Mutating a minibinder against a Bacteroidota orotate phosphoribosyltransferase

The surface that this binder covered is a largely nonpolar patch where helices meet β-strands, bordered by loops carrying polar and charged side chains. It belongs to a Bacteroidota protein annotated as orotate phosphoribosyltransferase, of which the sequence here may be a single domain.

Target sequence: MTEIKSEKVSINNSDKNIFTFLSDFNNFEKLMPEQVINWQSTTEKCSFTIKGMADLAMRMSQLKEHSFISYASENSKPFAFTLNSHIENVNDHHTNVQLILNADLNPMLKMMAARPLKNFVNMLTEKLKELLEEPIL

Starting binder: EKKELILEYLRKLFYKMMRKAEKIYKDPEDQAFADLAIIILFARAIKALEKLEEHDHDHHGDDDEYEEFIELFEQLLEAAEEEEEHEHQ

This is the structural model for those sequences.
Amino acid sequence: MTEIKSEKVSINNSDKNIFTFLSDFNNFEKLMPEQVINWQSTTEKCSFTIKGMADLAMRMSQLKEHSFISYASENSKPFAFTLNSHIENVNDHHTNVQLILNADLNPMLKMMAARPLKNFVNMLTEKLKELLEEPIL
Amino acid sequence: EKKELILEYLRKLFYKMMRKAEKIYKDPEDQAFADLAIIILFARAIKALEKLEEHDHDHHGDDDEYEEFIELFEQLLEAAEEEEEHEHQ
């Protein structure tokens, strides 16, 4: 099992608002770039295609109100994975978020994919901050 | 033996495709998702190759696993060729 952790990102927003956004796959469409096609979602499931190269599907697996969400691959193809959102409230206007990916990767692919997967989860947290950062008045 | 030669070729192809995606996709989001797709395709190819080795000398199931690996390998080669064609004017 390979664990990839994003950098912890600080978002000027409440843990409640961040949890509400992250607990609904319909909101994930806003994170998706143009090469993601065939996006389909409900609150609890999503599926999509990356430019005809890969099809992915995920579901909500576990939720702990305002602090944790686990997303799991819908099946084991090509490998089983979970993506976990860790939400740490600092105060009403300051929340830390970290994404942790766990994937069952072959040892060779683990070596080759570690850096790109780290960049991927960092990109997701940075995009999340961009979408949810409230301006300071 | 043969597996190690195939894995070394897959490793070289992996980095070739990653570099091509870097040239094609300028936005960080697009590049990250392209990288993810490449990782997923290679994970499928490696897993299919591993299944062939585990069931070597066994049953009829070997033909289906071999066909899956070949299809994935051809898909990877086609993706690499398409990107080279777009680089030429």

The binder had 89 residues and laid its second helix across the patch, with its first helix alongside. A script chose the mutations, and each variant was built on the running best and compared with it. All structures and binding changes here were computed, not measured.

1. Relative to the starting design, D35Q made a poorer predicted binder. In the binder's second helix, Asp35 had only grazed target Pro116, and the longer, neutral glutamine settled against it. Elsewhere, a salt bridge formed with target Arg115, while the one between binder Glu29 and target Lys127 disappeared. These exchanges offered no clear explanation, and the starting design remained the running best.

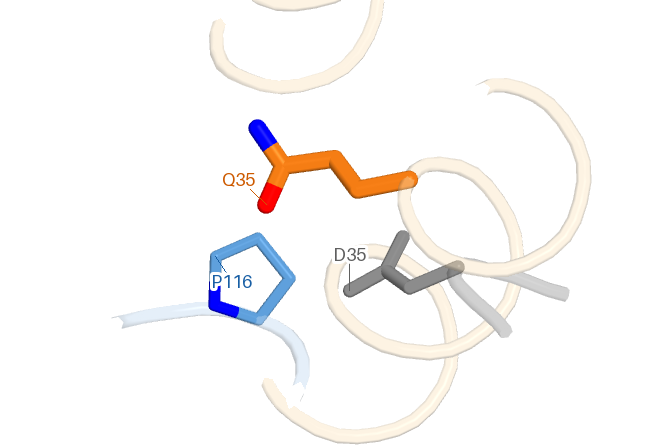
D35Q beside target Pro116, with the old side chain gray, the new one orange and target residues blue, as in all the close-ups. In every panel, a dashed line is a polar contact in that particular model; the discussion ignores those that don't recur across predictions.

2. The binder was altered by L36F, and its predicted grip tightened. Leu36, in the second helix, had rested on target Ile50 and Phe120. Phenylalanine gave up Ile50, kept Phe120 and reached Leu56, Phe81 and Leu117. The larger, flat ring probably filled this hydrophobic pocket between the target's strands and helix more completely. The variant became the running best.

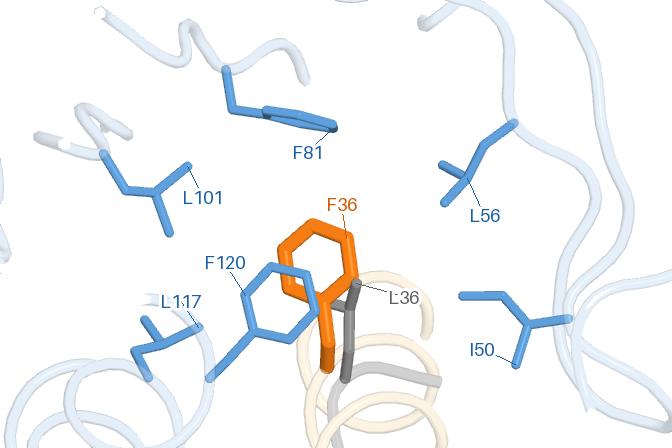
L36F among target Ile50, Leu56, Phe81, Leu117 and Phe120.

3. With F14Y+F42V+E82L, the complex was predicted to be more stable. In the first helix, Tyr14 kept phenylalanine's contacts with target Leu109 and Met112 and added a hydrogen bond to the Met112 backbone. Val42, in the second helix, still met Leu109 despite its smaller size. In the third, Leu82 lay against target Gly52, which glutamate had hardly reached. Both the hydrogen bond and the nonpolar contact may have helped, but neither was tested alone. All three mutations joined L36F in the running best.

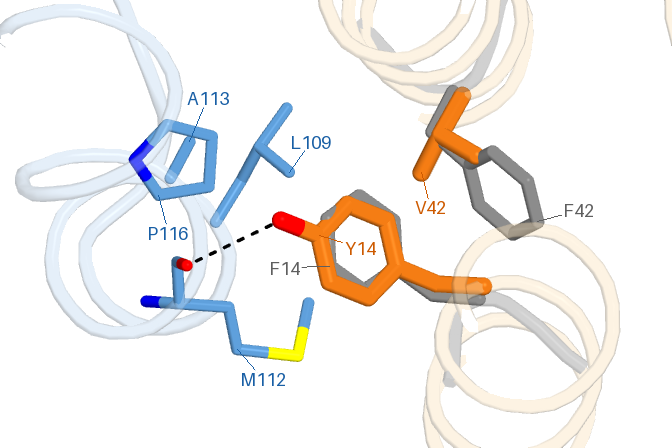
F14Y and F42V near target Leu109, Met112, Ala113 and Pro116.

4. Compared with the running best, I46F gave a roughly equivalent binder in the prediction. Ile46, toward the end of the second helix, touched target Asn106 and Leu109, and phenylalanine added Met108. There seemed to be room for a ring but little to gain from one, so isoleucine stayed.

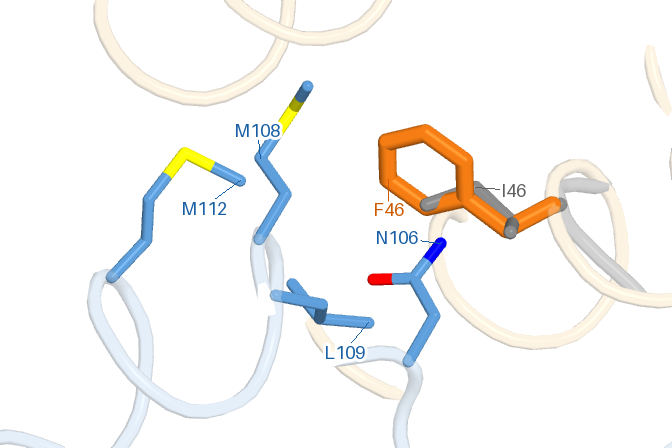
I46F beside target Asn106, Met108 and Leu109.

5. The next variant carried Y25S+F33G+K51W, and its predicted grip was far looser. It could not be placed reliably on the target. Binder Phe33 had nestled among target Met32, Pro33, Val36, Ile50, Phe120, Met123 and Leu124, and glycine has no side chain to fill that space. This is a plausible cause, although the variant also lost loop residue Tyr25, which had hydrogen-bonded to target Gln35, and put a bulky ring near target Pro78.

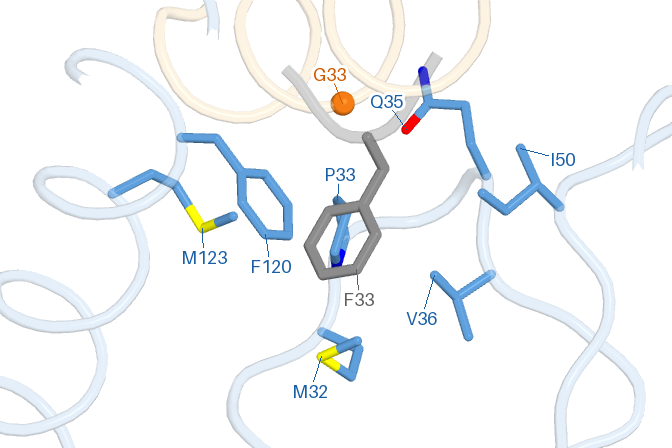
F33G amid target Met32, Pro33, Val36, Ile50, Phe120 and Met123.

6. Once the binder acquired F36W+A48M+L82F, the modelled complex was much less stable. Trp36 reached target Phe48 and Ile50 and kept Leu56 and Phe120, but lost Phe81 and Leu117, suggesting that the double ring fitted the pocket differently. Binder Met48 and Phe82 found no lasting partners, whereas their predecessors had skimmed target Pro78 and contacted Gly52, respectively. Any of the three could have contributed.

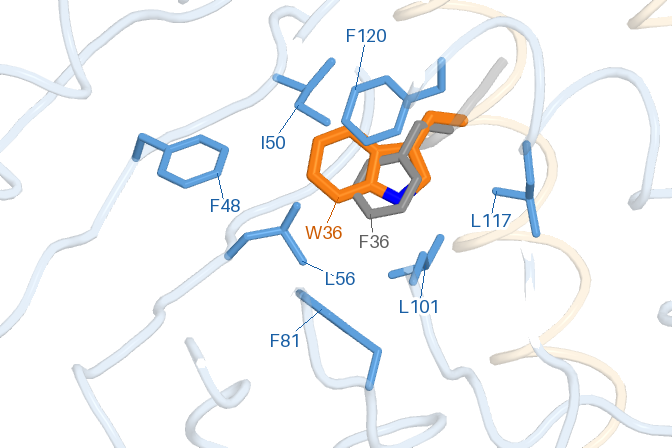
F36W with target Phe48, Ile50, Leu56, Phe81, Leu117 and Phe120.

7. Against the running best, F33I+F36W+K47Y made a far poorer predicted binder, with no dependable binding position. The variant replaced both central phenylalanines, one with a smaller branched side chain and one with a larger ring. It also removed binder Lys47, which had leaned on target Pro78 and formed a salt bridge with Asp104. Shape and charge pairing may both have suffered.

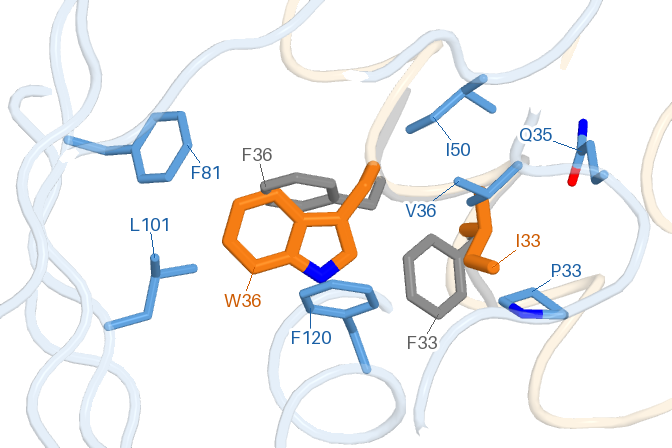
F33I and F36W near target Pro33, Val36, Ile50, Phe81 and Phe120, with the variant laid onto the earlier design's pose.

8. The mutations L7F+R44W+E68Y greatly loosened the predicted grip and left the binder's placement uncertain. Binder Arg44 had hydrogen-bonded to the backbone of target Asp55 while lying against Phe79, a dual role that rigid tryptophan may struggle to fill. Binder Glu68 had touched target Pro78, and Leu7 had only brushed Asn106 and Met108. Three new rings might have crowded the interface, but their effects could not be separated.

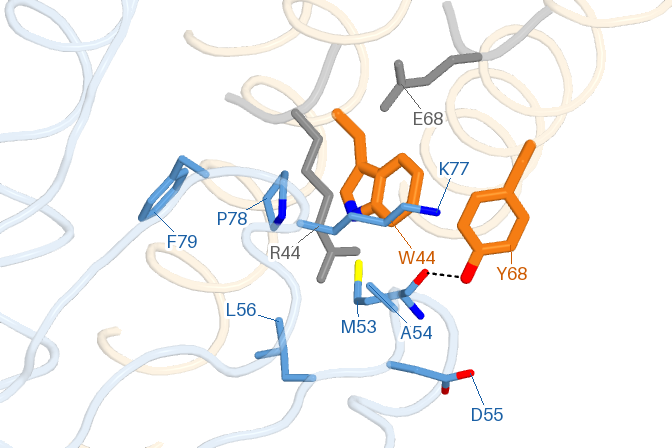
R44W and E68Y near target Asp55, Pro78 and Phe79.

9. With D35M alone, the complex was expected to be less stable. Methionine, like aspartate, made only glancing contact with target Pro116. Binder Ile39 gained a contact with that proline, while the third helix lost contacts with target Pro78 and Met53. Both longer, uncharged replacements at position 35 had now fared worse than aspartate, for reasons the contacts left unclear.

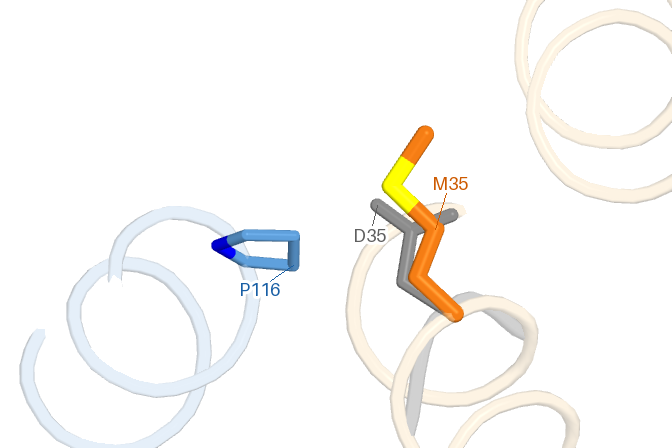
D35M next to target Pro116.

10. Relative to the running best, M18W+A32G+K51L produced a much poorer predicted binder, and no credible arrangement of the complex emerged. Binder Ala32 had sat against target Phe120 and Met123. Glycine removes that methyl group and tends to weaken helices. Tryptophan may also have been too bulky where binder Met18 met target Pro116, while Lys51 had been only marginally involved.

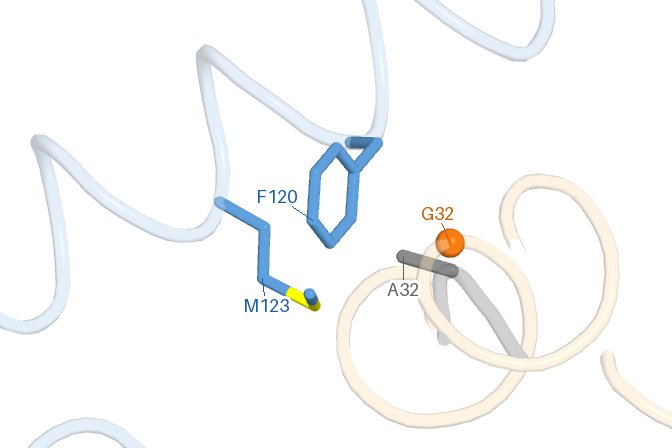
A32G facing target Phe120 and Met123.

11. The binder received R11V+I39F+L82S, and its modelled hold weakened sharply. Phe39 kept isoleucine's contacts with target Ala113 and Leu117 and added Phe79, Leu105, Leu109, Met112 and Pro116. However, the binder moved on the target. Val11 scarcely reached Met108 and Met112, which the long arginine had covered, Ser82 lost Gly52, and binder Tyr14 and Tyr15 each lost a contact. The new ring may have gained its neighbours by displacing the first helix.

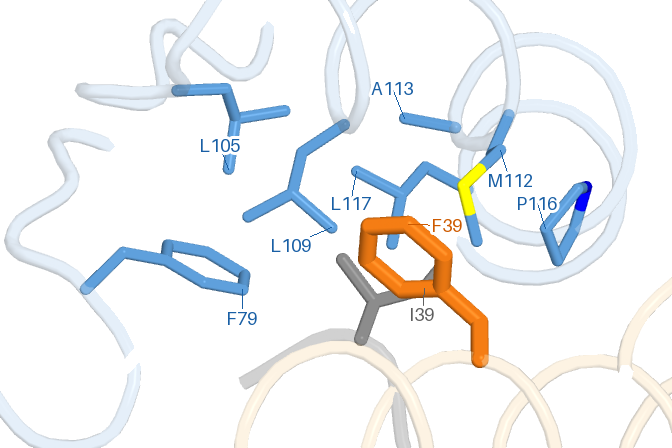
I39F among target Phe79, Leu105, Leu109, Met112, Ala113, Pro116 and Leu117.

12. After K2I+F36L+L82E, the predicted complex was less stable. Binder position 2 stayed clear of the target with either side chain, and the other two mutations restored starting residues. Leu36 returned to target Ile50 and Phe120, abandoning Leu56, Phe81 and Leu117, while Glu82 let go of Gly52. This agreed with the earlier advantage of phenylalanine at 36, though position 82 may have mattered too.

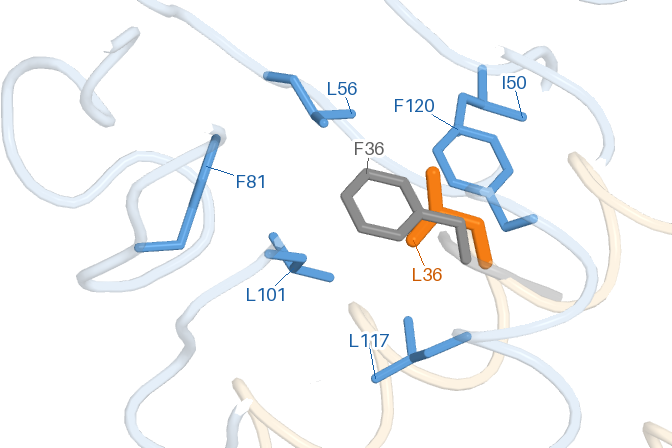
F36L with target Ile50, Leu56, Phe81, Leu117 and Phe120.

13. Compared with the running best, I38K made a far poorer predicted binder that could not be positioned with confidence. Ile38, in the second helix, had lain against target Met53. Lysine probably brought a charge into a nonpolar spot with nothing to compensate for it, and may also have upset the binder's own packing. Even a modest contact site could thus be very sensitive to substitution.

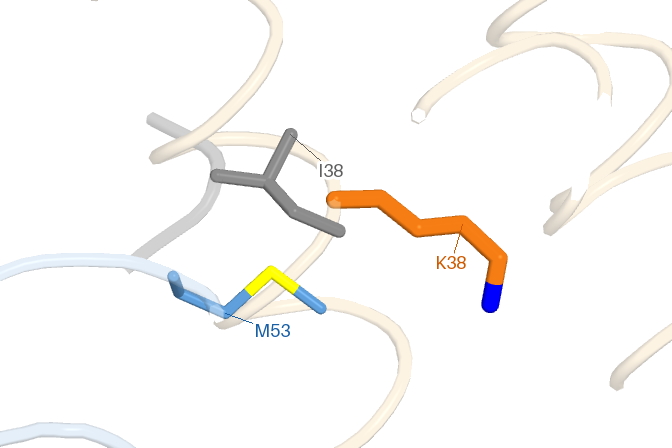
I38K beside target Met53.

14. The single mutation A43F loosened the computed grip considerably. Ala43, in the second helix, had touched target Phe79, and the ring added Leu105 and Leu109. Farther away, binder Tyr25 and Ala34 lost their hydrogen bonds to target Gln35, though Asp30 gained one, and Ala34 left Met53. The ring likely acted as a wedge where a methyl group had let the helix lie close.

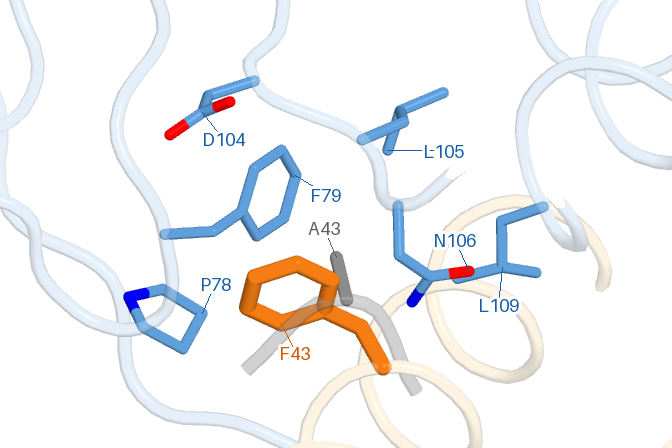
A43F near target Phe79, Leu105 and Leu109.

15. With Y14G+F33M+L82Q, the complex was predicted to be far less stable, and the binder sat differently. Met33 kept target Pro33, Phe120 and Met123 and touched Gln35, but lost Met32, Val36, Ile50 and Leu124. A flexible chain seemed an incomplete substitute for the ring. Gly14 also gave up tyrosine's hydrogen bond and most of its packing, and Gln82 lost target Gly52, so the loss could not be assigned to one site.

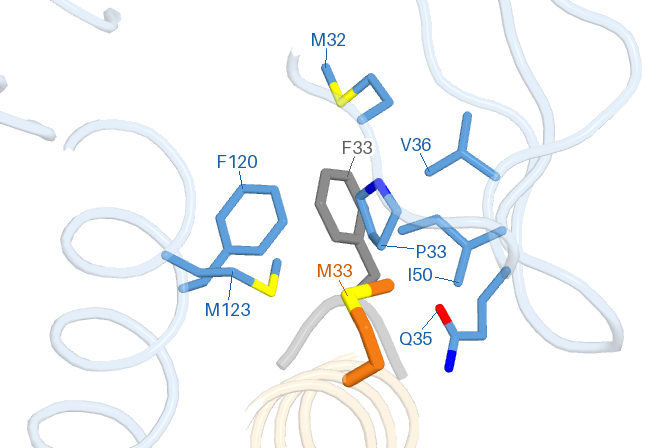
F33M amid target Met32, Pro33, Gln35, Val36, Ile50, Phe120 and Met123.

16. Relative to the running best, R11W+Y14R+E29D gave a much poorer predicted binder with no well-defined placement. Binder Glu29 had touched target Met123 and formed a salt bridge with Lys127, close to the like-charged Glu130. The shorter aspartate may have struggled to reach the lysine. In the first helix, added bulk at 11 and a charge at 14 may have suited target Met108, Leu109 and Met112 poorly.

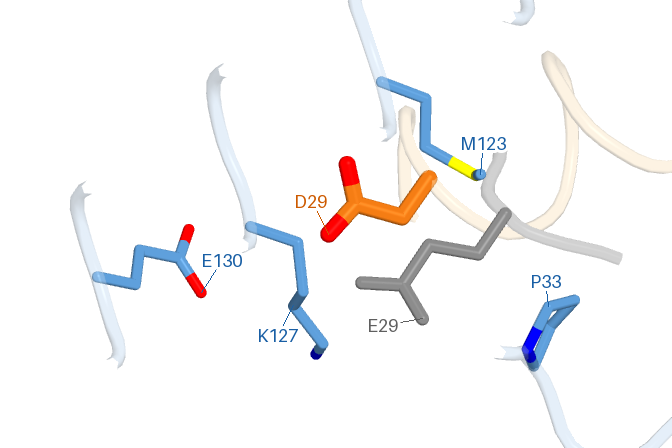
E29D near target Met123, Lys127 and Glu130.

17. The binder was altered by F36M+E68D+L82G, and its predicted grip loosened. Met36 retained target Leu117 and Phe120 but missed Leu56 and Phe81 on the strand side of the pocket. In the third helix, the shorter Asp68 and Gly82 lost target Pro78 and Gly52, respectively. Reduced coverage at any of these sites could explain the decline.

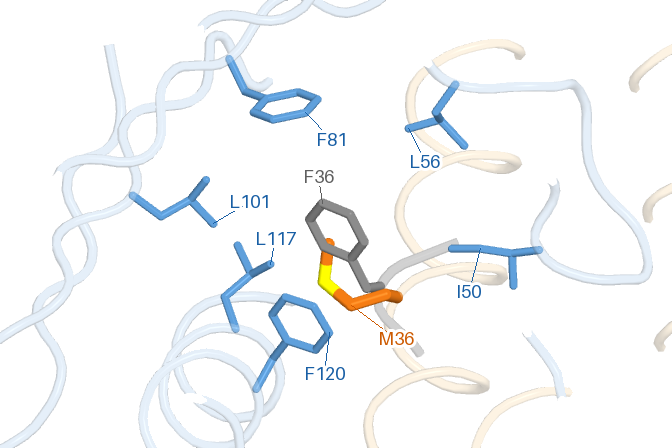
F36M with target Leu56, Phe81, Leu117 and Phe120.

The best design overall was the third variant, carrying F14Y+L36F+F42V+E82L. It was predicted to bind far better than the start, and its interface was modelled with confidence.

Final binder: EKKELILEYLRKLYYKMMRKAEKIYKDPEDQAFADFAIIILVARAIKALEKLEEHDHDHHGDDDEYEEFIELFEQLLEAAELEEEHEHQ

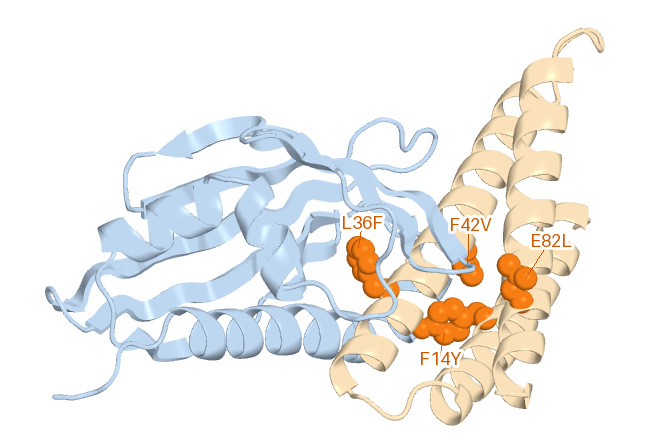
The whole final complex, with the target pale blue, the binder pale orange and side chains that differ from the start as orange spheres.

The predictions favored a hydrophobic second helix anchored by phenylalanines at binder positions 33 and 36, on either side of target Phe120. The evidence was clearest at 36, where phenylalanine alone improved on leucine and reached target Leu56, Phe81 and Leu117. Every variant that replaced Phe33 did far worse, although each carried other mutations. Around these anchors, the predictions preferred nonpolar Ile38 against target Met53, small Ala43 against Phe79, and aspartate at 35 over glutamine or methionine. Position 46 accepted isoleucine or phenylalanine.

Support for the surrounding positions came from combined mutations and was less certain. The favored design had Tyr14 hydrogen-bonding to the backbone of target Met112, Val42 against Leu109, and Leu82 over Gly52. It also kept long polar side chains, with binder Glu29 paired with target Lys127, Lys47 with Asp104, and Arg44 with the Asp55 backbone.

The predictions argued against a charge at 38, a ring at 43 and, more tentatively, glycine at contact positions or extra bulk at 36 and 39. A larger side chain that touched more of this target was often no better, especially when contacts elsewhere came apart.